The target is a serine/threonine-protein phosphatase from Pseudomonadota.

Target sequence: MSHGFRAIGCATDVGAVRDHNEDAYRANASGHLLVVADGMGGHAAGEVASRITVDTVEAAVMAEGLDLVDALARAHANVVSAGADGRGHADMGTTCVACRTTVDGMQLAWVGDSRAYRYRGRTLEALTRDHSYVQSLVDAGVIDADRAESHPDRHILARCIGTSELSRSDIDRRAVAVGAGDRILLCSDGLTGQISAEAIGHILGAEGDDQEAADALVRAAVNAGGEDNVTVIVASVA

Starting nanobody, numbered sequentially along the chain: DVQLQESGGGLVQAGGSLRLSCAASGSTRPFIIRGWWRQAPGKEREFVARILLNGDTRLADSVKGRFTISIDSAENTLALQMNRLKPEDTAVYYCFALQRNLYWGQGTQVTVSS

Here is the predicted structure of the unmutated complex.
Amino acid sequence: MSHGFRAIGCATDVGAVRDHNEDAYRANASGHLLVVADGMGGHAAGEVASRITVDTVEAAVMAEGLDLVDALARAHANVVSAGADGRGHADMGTTCVACRTTVDGMQLAWVGDSRAYRYRGRTLEALTRDHSYVQSLVDAGVIDADRAESHPDRHILARCIGTSELSRSDIDRRAVAVGAGDRILLCSDGLTGQISAEAIGHILGAEGDDQEAADALVRAAVNAGGEDNVTVIVASVA
Amino acid sequence: DVQLQESGGGLVQAGGSLRLSCAASGSTRPFIIRGWWRQAPGKEREFVARILLNGDTRLADSVKGRFTISIDSAENTLALQMNRLKPEDTAVYYCFALQRNLYWGQGTQVTVSS
Repeated sequence: MSHGFRAIGCATDVGAVRDHNEDAYRANASGHLLVVADGMGGHAAGEVASRITVDTVEAAVMAEGLDLVDALARAHANVVSAGADGRGHADMGTTCVACRTTVDGMQLAWVGDSRAYRYRGRTLEALTRDHSYVQSLVDAGVIDADRAESHPDRHILARCIGTSELSRSDIDRRAVAVGAGDRILLCSDGLTGQISAEAIGHILGAEGDDQEAADALVRAAVNAGGEDNVTVIVASVA
Repeated sequence: DVQLQESGGGLVQAGGSLRLSCAASGSTRPFIIRGWWRQAPGKEREFVARILLNGDTRLADSVKGRFTISIDSAENTLALQMNRLKPEDTAVYYCFALQRNLYWGQGTQVTVSS
């Protein structure tokens, strides 16, 4: 039974192609909370959306004790409000994936195609399901799952924080059993779009220190092309 | 509650043209992406074309230069203009649309005779 993280590593990089890093993250060890957000929007507004999101989620959980779904719903409202008020841009948005440990395991919530994984016994297991066009094609049996990462439309999101259409029921949640020896990876698609799940698993297996693992994951994604901003959090369950 | 209905299919000689349409009902929300897939007898369903809310299009290599995907703004209906049709274009054509869920039409038959 886990009550937190005994170690946390974080890394983020603008990548080799983009001019700005529109990803944001938070790792709050005392609150047992990890958050990654991948911002989008013109005029560098994506960084405004992602920053509002991680700040809102952290404040909602830490100061008010909200669950993660309610925290992401508030982040949505705040991003919409900011866009309407001219802070950022009206079309800005972001993904978000967040997790927090409890006495019974780990709670997870997400919107978009940023992901969470559990590494256990040399096995990397995806904990989230992307809110994306290509994931919908996979679910319908129209394309194979192994074709999703290379699909030309892989970046098209079905759900995004900051759009006027997002409702609370669109925020997915999951309770996950975790224990000592487990590692949790949260990441933006700048990682998963550049290196395979097999490569991610190898790096996690080779790098026992969480900060070294996070740095190695980001370095691998940048070396593979670095076409997007890349952000990772690697955390060891206590 | 979103329902998609294709129309415009039929029998045409090779080299001819057809225009498919897809009407949507049951929702006032915009579609993030709309498009067409097709399925020939004994084959898996294959991508034909899609158009995003912002108007950006993508077509399969096998149909580039011959097919055009568009939205009729007056009727807000999806269209597929198919020119210089070949027998290998014979298939059931399905429209699709994405909001939160992926919706499919029932399909319309296109038969291209030599």

All structures and binding changes described here were predicted by computer, not measured in the lab.

## Candidate 1: R100Y

Placed in the starting nanobody, the first parent sequence, R100Y seemed inconsequential for predicted binding. Arg100 in CDR3 had formed a salt bridge with the target's Asp170. Tyrosine instead lay against target residues Arg159, Glu165 and Asp170 and hydrogen-bonded to the backbone of Glu165 and Leu166. The gains probably offset the lost charge pair, and the mutation was not kept.

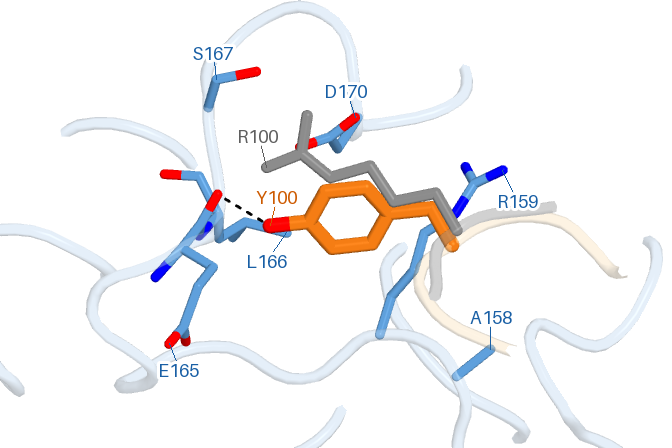
R100Y near Arg159, Glu165 and Asp170, with the old side chain gray, the new one orange and target residues blue. These views use one predicted model apiece and draw its polar contacts as dashes; a bond that most other predictions lack is treated as absent in the text.

## Candidate 2: R50V

Applied to the parent sequence, R50V was predicted to disfavor binding. Arg50 in CDR2 had made a salt bridge with the target's Asp153, whereas the short, uncharged valine only grazed that residue and Tyr133. Apparently nothing replaced the charge pair, so Arg50 stayed.

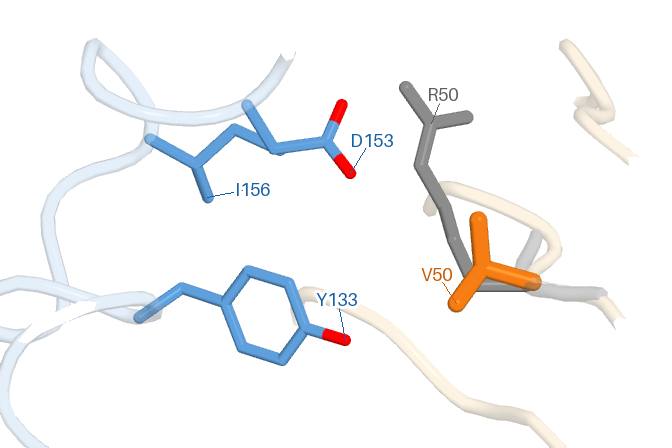
R50V with target residues Tyr133, Asp153 and Ile156.

## Candidate 3: L52W

Swapping in L52W left a far weaker predicted binder. Leu52 in CDR2 had rested against the target's Ile156. The indole may have been too bulky there, but it could not be placed reliably, so its contacts offered no explanation. Leu52 was retained.

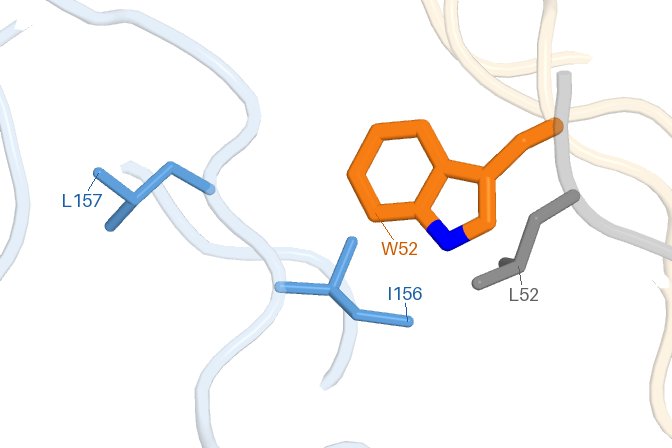
L52W beside the target's Ile156 and Leu157.

## Candidate 4: L102I

With L102I, the computed affinity stayed about where it was. Leu102 in CDR3 had touched the target's helical residues Ser136 and Leu137, while isoleucine kept only Ser136. An equally large hydrophobic side chain seemed an adequate substitute, but the parent sequence was unchanged.

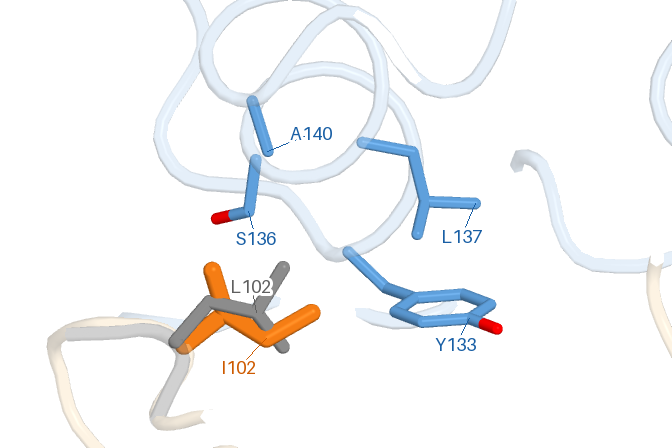
L102I with target residues Tyr133, Ser136, Leu137 and Ala140.

## Candidate 5: I33M

In this binder, I33M boosted predicted binding. Ile33 in CDR1 had contacted the target's Tyr133, and the longer, flexible methionine also reached Ile156. Tyr133 additionally gained a hydrogen bond from the binder's framework Trp37 and contact with its Leu102, suggesting that the whole patch fitted better. Met33 joined the parent sequence.

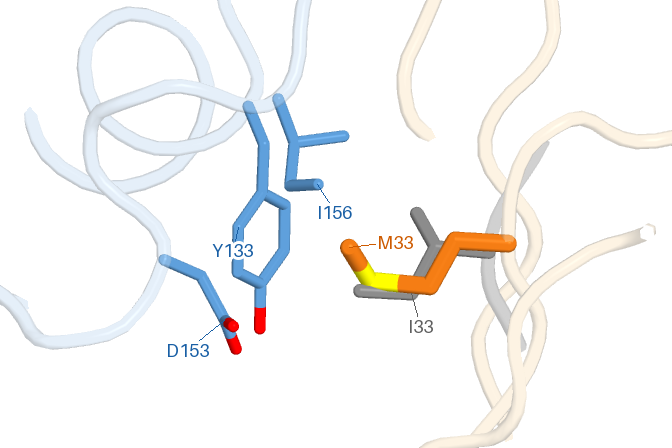
I33M among the target's Tyr133, Asp153 and Ile156.

## Candidate 6: F96Y

After F96Y, the binder showed a large loss in predicted affinity. Phe96 in CDR3 had leaned on the target's Tyr133, and tyrosine kept that contact while adding a hydrogen bond to it. The contacts therefore did not explain the loss, though the hydroxyl may have been crowded or costly to bury. The mutation was dropped.

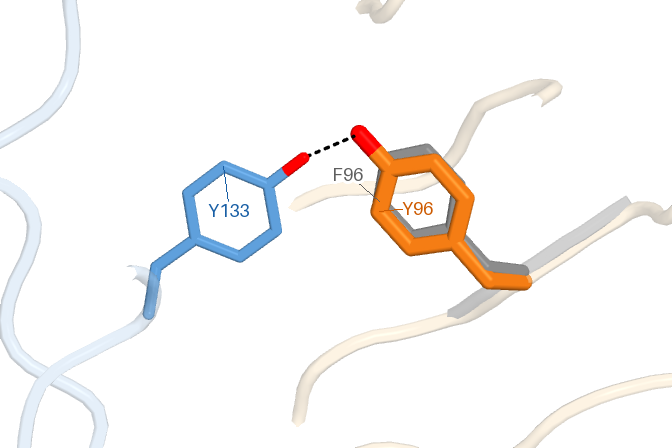
F96Y next to the target's Tyr133.

## Candidate 7: F96I

F96I, placed in the parent sequence, appeared favorable to modelled binding. Like phenylalanine, isoleucine sat against the target's Tyr133. Elsewhere, the binder's Met33 lost contact with target Ile156, and its Trp104 with target Leu137, so added contacts could not account for the gain. Perhaps the smaller side chain gave Tyr133 more room, which would also fit the F96Y result. Ile96 was carried forward.

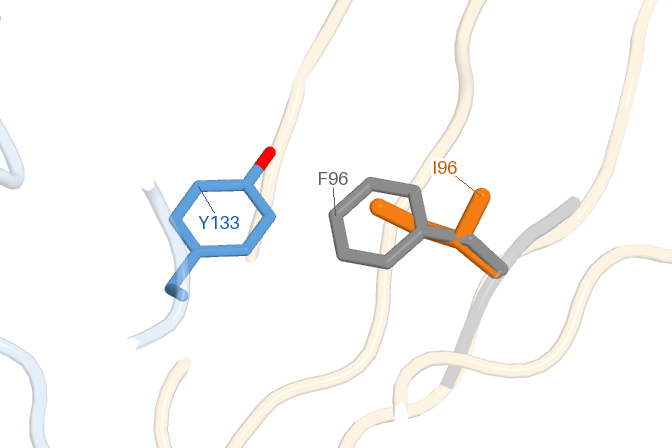
F96I next to the target's Tyr133.

## Candidate 8: M33F

Applied to the parent sequence, M33F strongly disfavored predicted binding. Phenylalanine kept methionine's contact with the target's Tyr133 and added Ile156, but the binder's Leu52 lost its own hold on Ile156. The rigid ring may have displaced a useful neighbor, and Met33 remained.

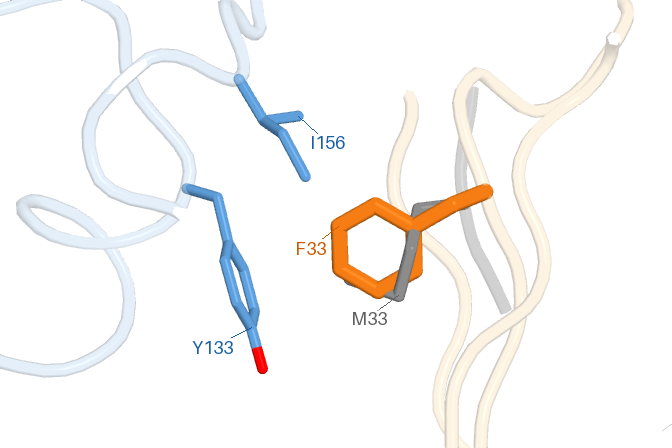
M33F with target residues Tyr133 and Ile156.

## Candidate 9: R29K

With R29K swapped in, the nanobody was expected to bind much like the parent sequence. Arg29 in CDR1 had hydrogen-bonded to the backbone of the target's Glu165, while lysine lay against that glutamate and formed a salt bridge with it. Either long, basic residue seemed to serve, and Arg29 stayed.

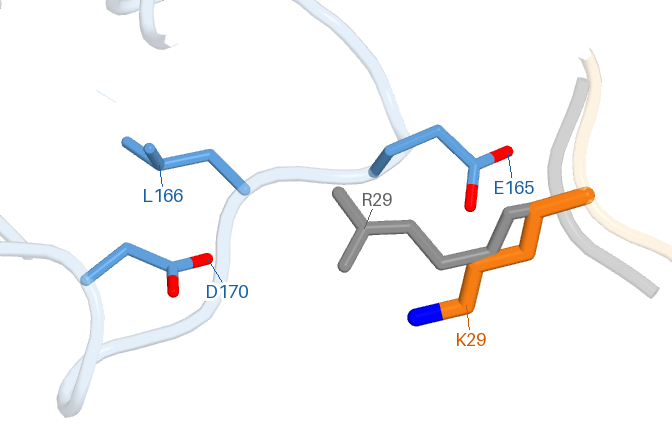
R29K near the target's Glu165, Leu166 and Asp170.

## Candidate 10: L102V

With L102V, the predicted affinity fell. The binder's Leu102 now touched target residues Tyr133, Ser136 and Leu137, and valine missed Leu137. Isoleucine had missed it too, without penalty in an earlier parent sequence, so valine's smaller hydrophobic surface was a likelier cause than that contact alone. Leu102 was kept.

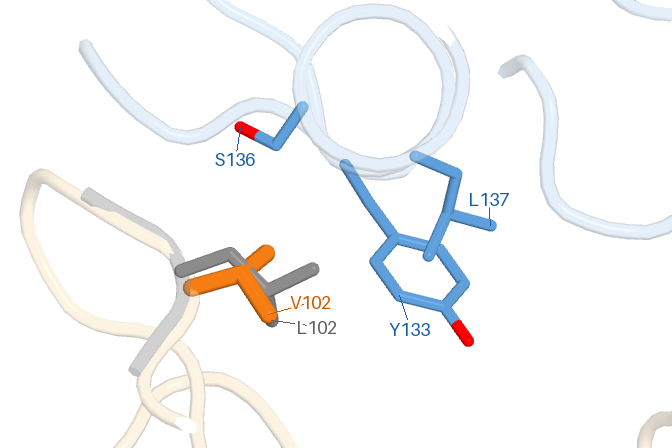
L102V beside target residues Tyr133, Ser136 and Leu137.

## Candidate 11: L102Q

In this binder, L102Q sharply reduced computed binding. Glutamine held on to the target's Ser136 but gave up leucine's contacts with Tyr133 and Leu137. A polar amide probably suited this largely hydrophobic helix face poorly, and the mutation was discarded.

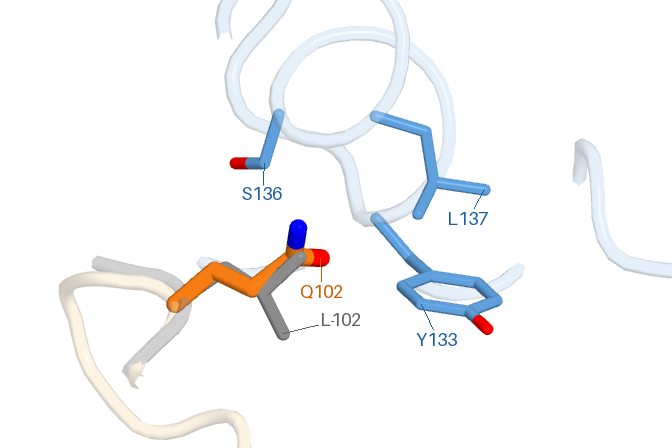
L102Q beside target residues Tyr133, Ser136 and Leu137.

## Candidate 12: R100G

After R100G, the binder showed a predicted gain in affinity over the parent sequence. The salt bridge to the target's Asp170 disappeared, but the glycine backbone hydrogen-bonded to the backbone of target Ala158 and to Arg159. The binder's Asn101 also gained a hydrogen bond to Arg159. Glycine's conformational freedom may have let CDR3 settle closer than arginine or tyrosine allowed. Gly100 was adopted.

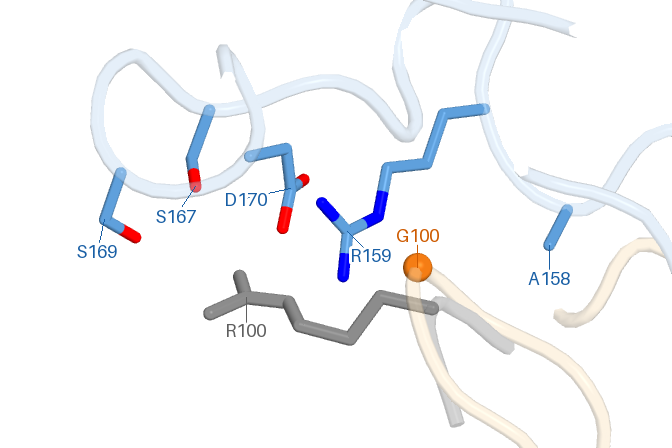
R100G with the target's Ala158, Arg159 and Asp170.

## Candidate 13: R50L

In the updated parent sequence, R50L seemed unfavorable to predicted binding. The salt bridge to the target's Asp153 gave way to glancing contact with Tyr133, Asp153 and Ile156. As with valine, the missing positive charge and reach were the likely cause, so Arg50 was retained.

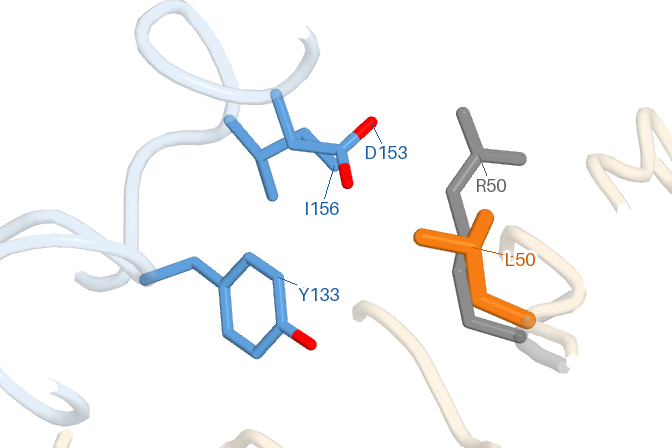
R50L with target residues Tyr133, Asp153 and Ile156.

## Candidate 14: P30A

Applied to the parent sequence, P30A was computed to be roughly neutral for binding. Pro30 in CDR1 had only brushed the target's Ser164 and Glu165, and alanine just skimmed Glu165. This peripheral position appeared to contribute little, and proline stayed.

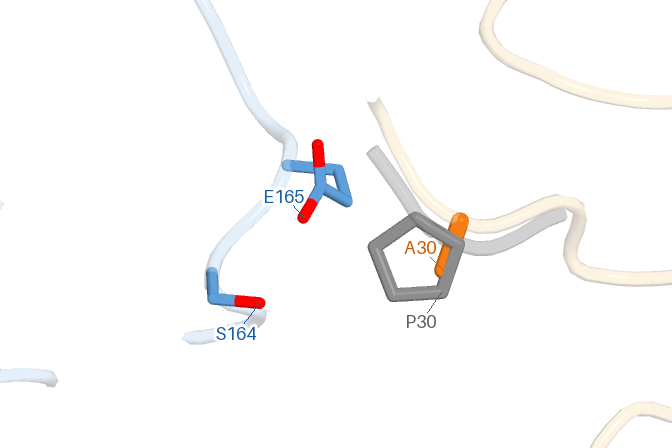
P30A near the target's Ser164 and Glu165.

## Candidate 15: L98S

Swapping in L98S produced a much weaker binder in the prediction. Leu98 in CDR3 had nestled against the target's Tyr133 and Ala158, whereas serine scarcely reached Tyr133 and Ser136. The binder also lost Trp37's hydrogen bond and Ile96's contact with Tyr133, plus Arg29's packing against target Glu165. Leucine probably braced the surrounding interface, and it was kept.

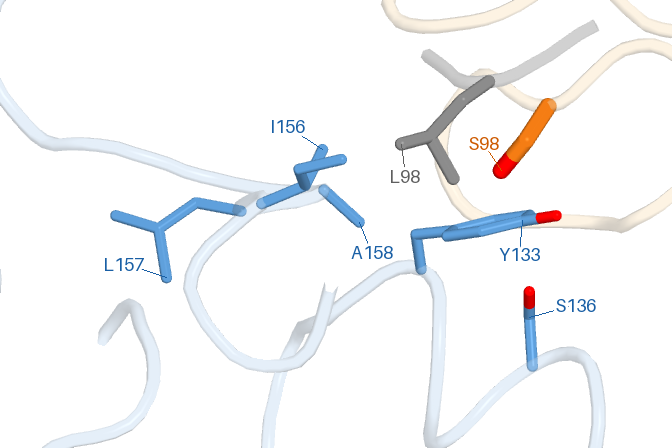
L98S among target residues Tyr133, Ser136 and Ala158.

## Candidate 16: L52Y

With L52Y, the modelled affinity fell steeply. Tyrosine touched the target's Ile156 just as leucine had, so the contacts left the drop unexplained. Together with L52W, the result suggested that large aromatic rings fit poorly here. Leu52 remained.

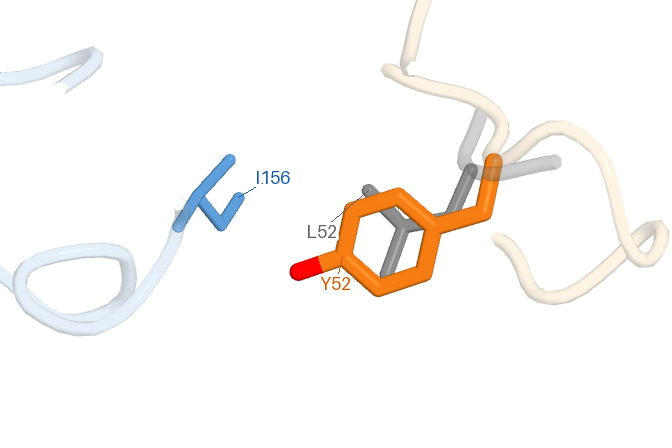
L52Y beside the target's Ile156.

## The resulting design and the target's preferences

The best design combined I33M, F96I and R100G. It was predicted to bind far better than the starting nanobody, with a confidently modelled interface.

Final sequence: DVQLQESGGGLVQAGGSLRLSCAASGSTRPFIMRGWWRQAPGKEREFVARILLNGDTRLADSVKGRFTISIDSAENTLALQMNRLKPEDTAVYYCIALQGNLYWGQGTQVTVSS

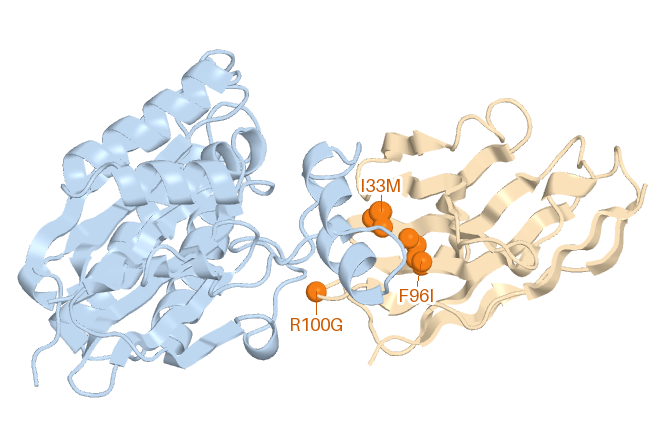
The final complex, with the target pale blue, the binder pale orange and the side chains that differ from the start as orange spheres.

The predictions favored a hydrophobic, nonaromatic cluster around the target's Tyr133: flexible methionine at binder position 33, compact isoleucine at 96, and leucines at 98 and 102. Isoleucine was tolerated at 102 in the starting design. Nearby, the binder's Leu52 covered target Ile156. Its framework residues Trp37 and Trp104, which were never varied, covered target Leu137 and Val142.

Around that cluster, the predictions favored Arg50 paired with the target's Asp153, which the binder's untested Arg58 also engaged. At position 100 they preferred glycine, with backbone hydrogen bonds to target Ala158 and Arg159, over a salt-bridging arginine. Binder position 29 accepted arginine or lysine beside target Glu165, and position 30 accepted proline or alanine.

The changes to avoid in the binder, according to these predictions, were aromatic rings at 33 or 52, tyrosine at 96, serine at 98, a smaller or polar residue at 102, and an aliphatic replacement for Arg50.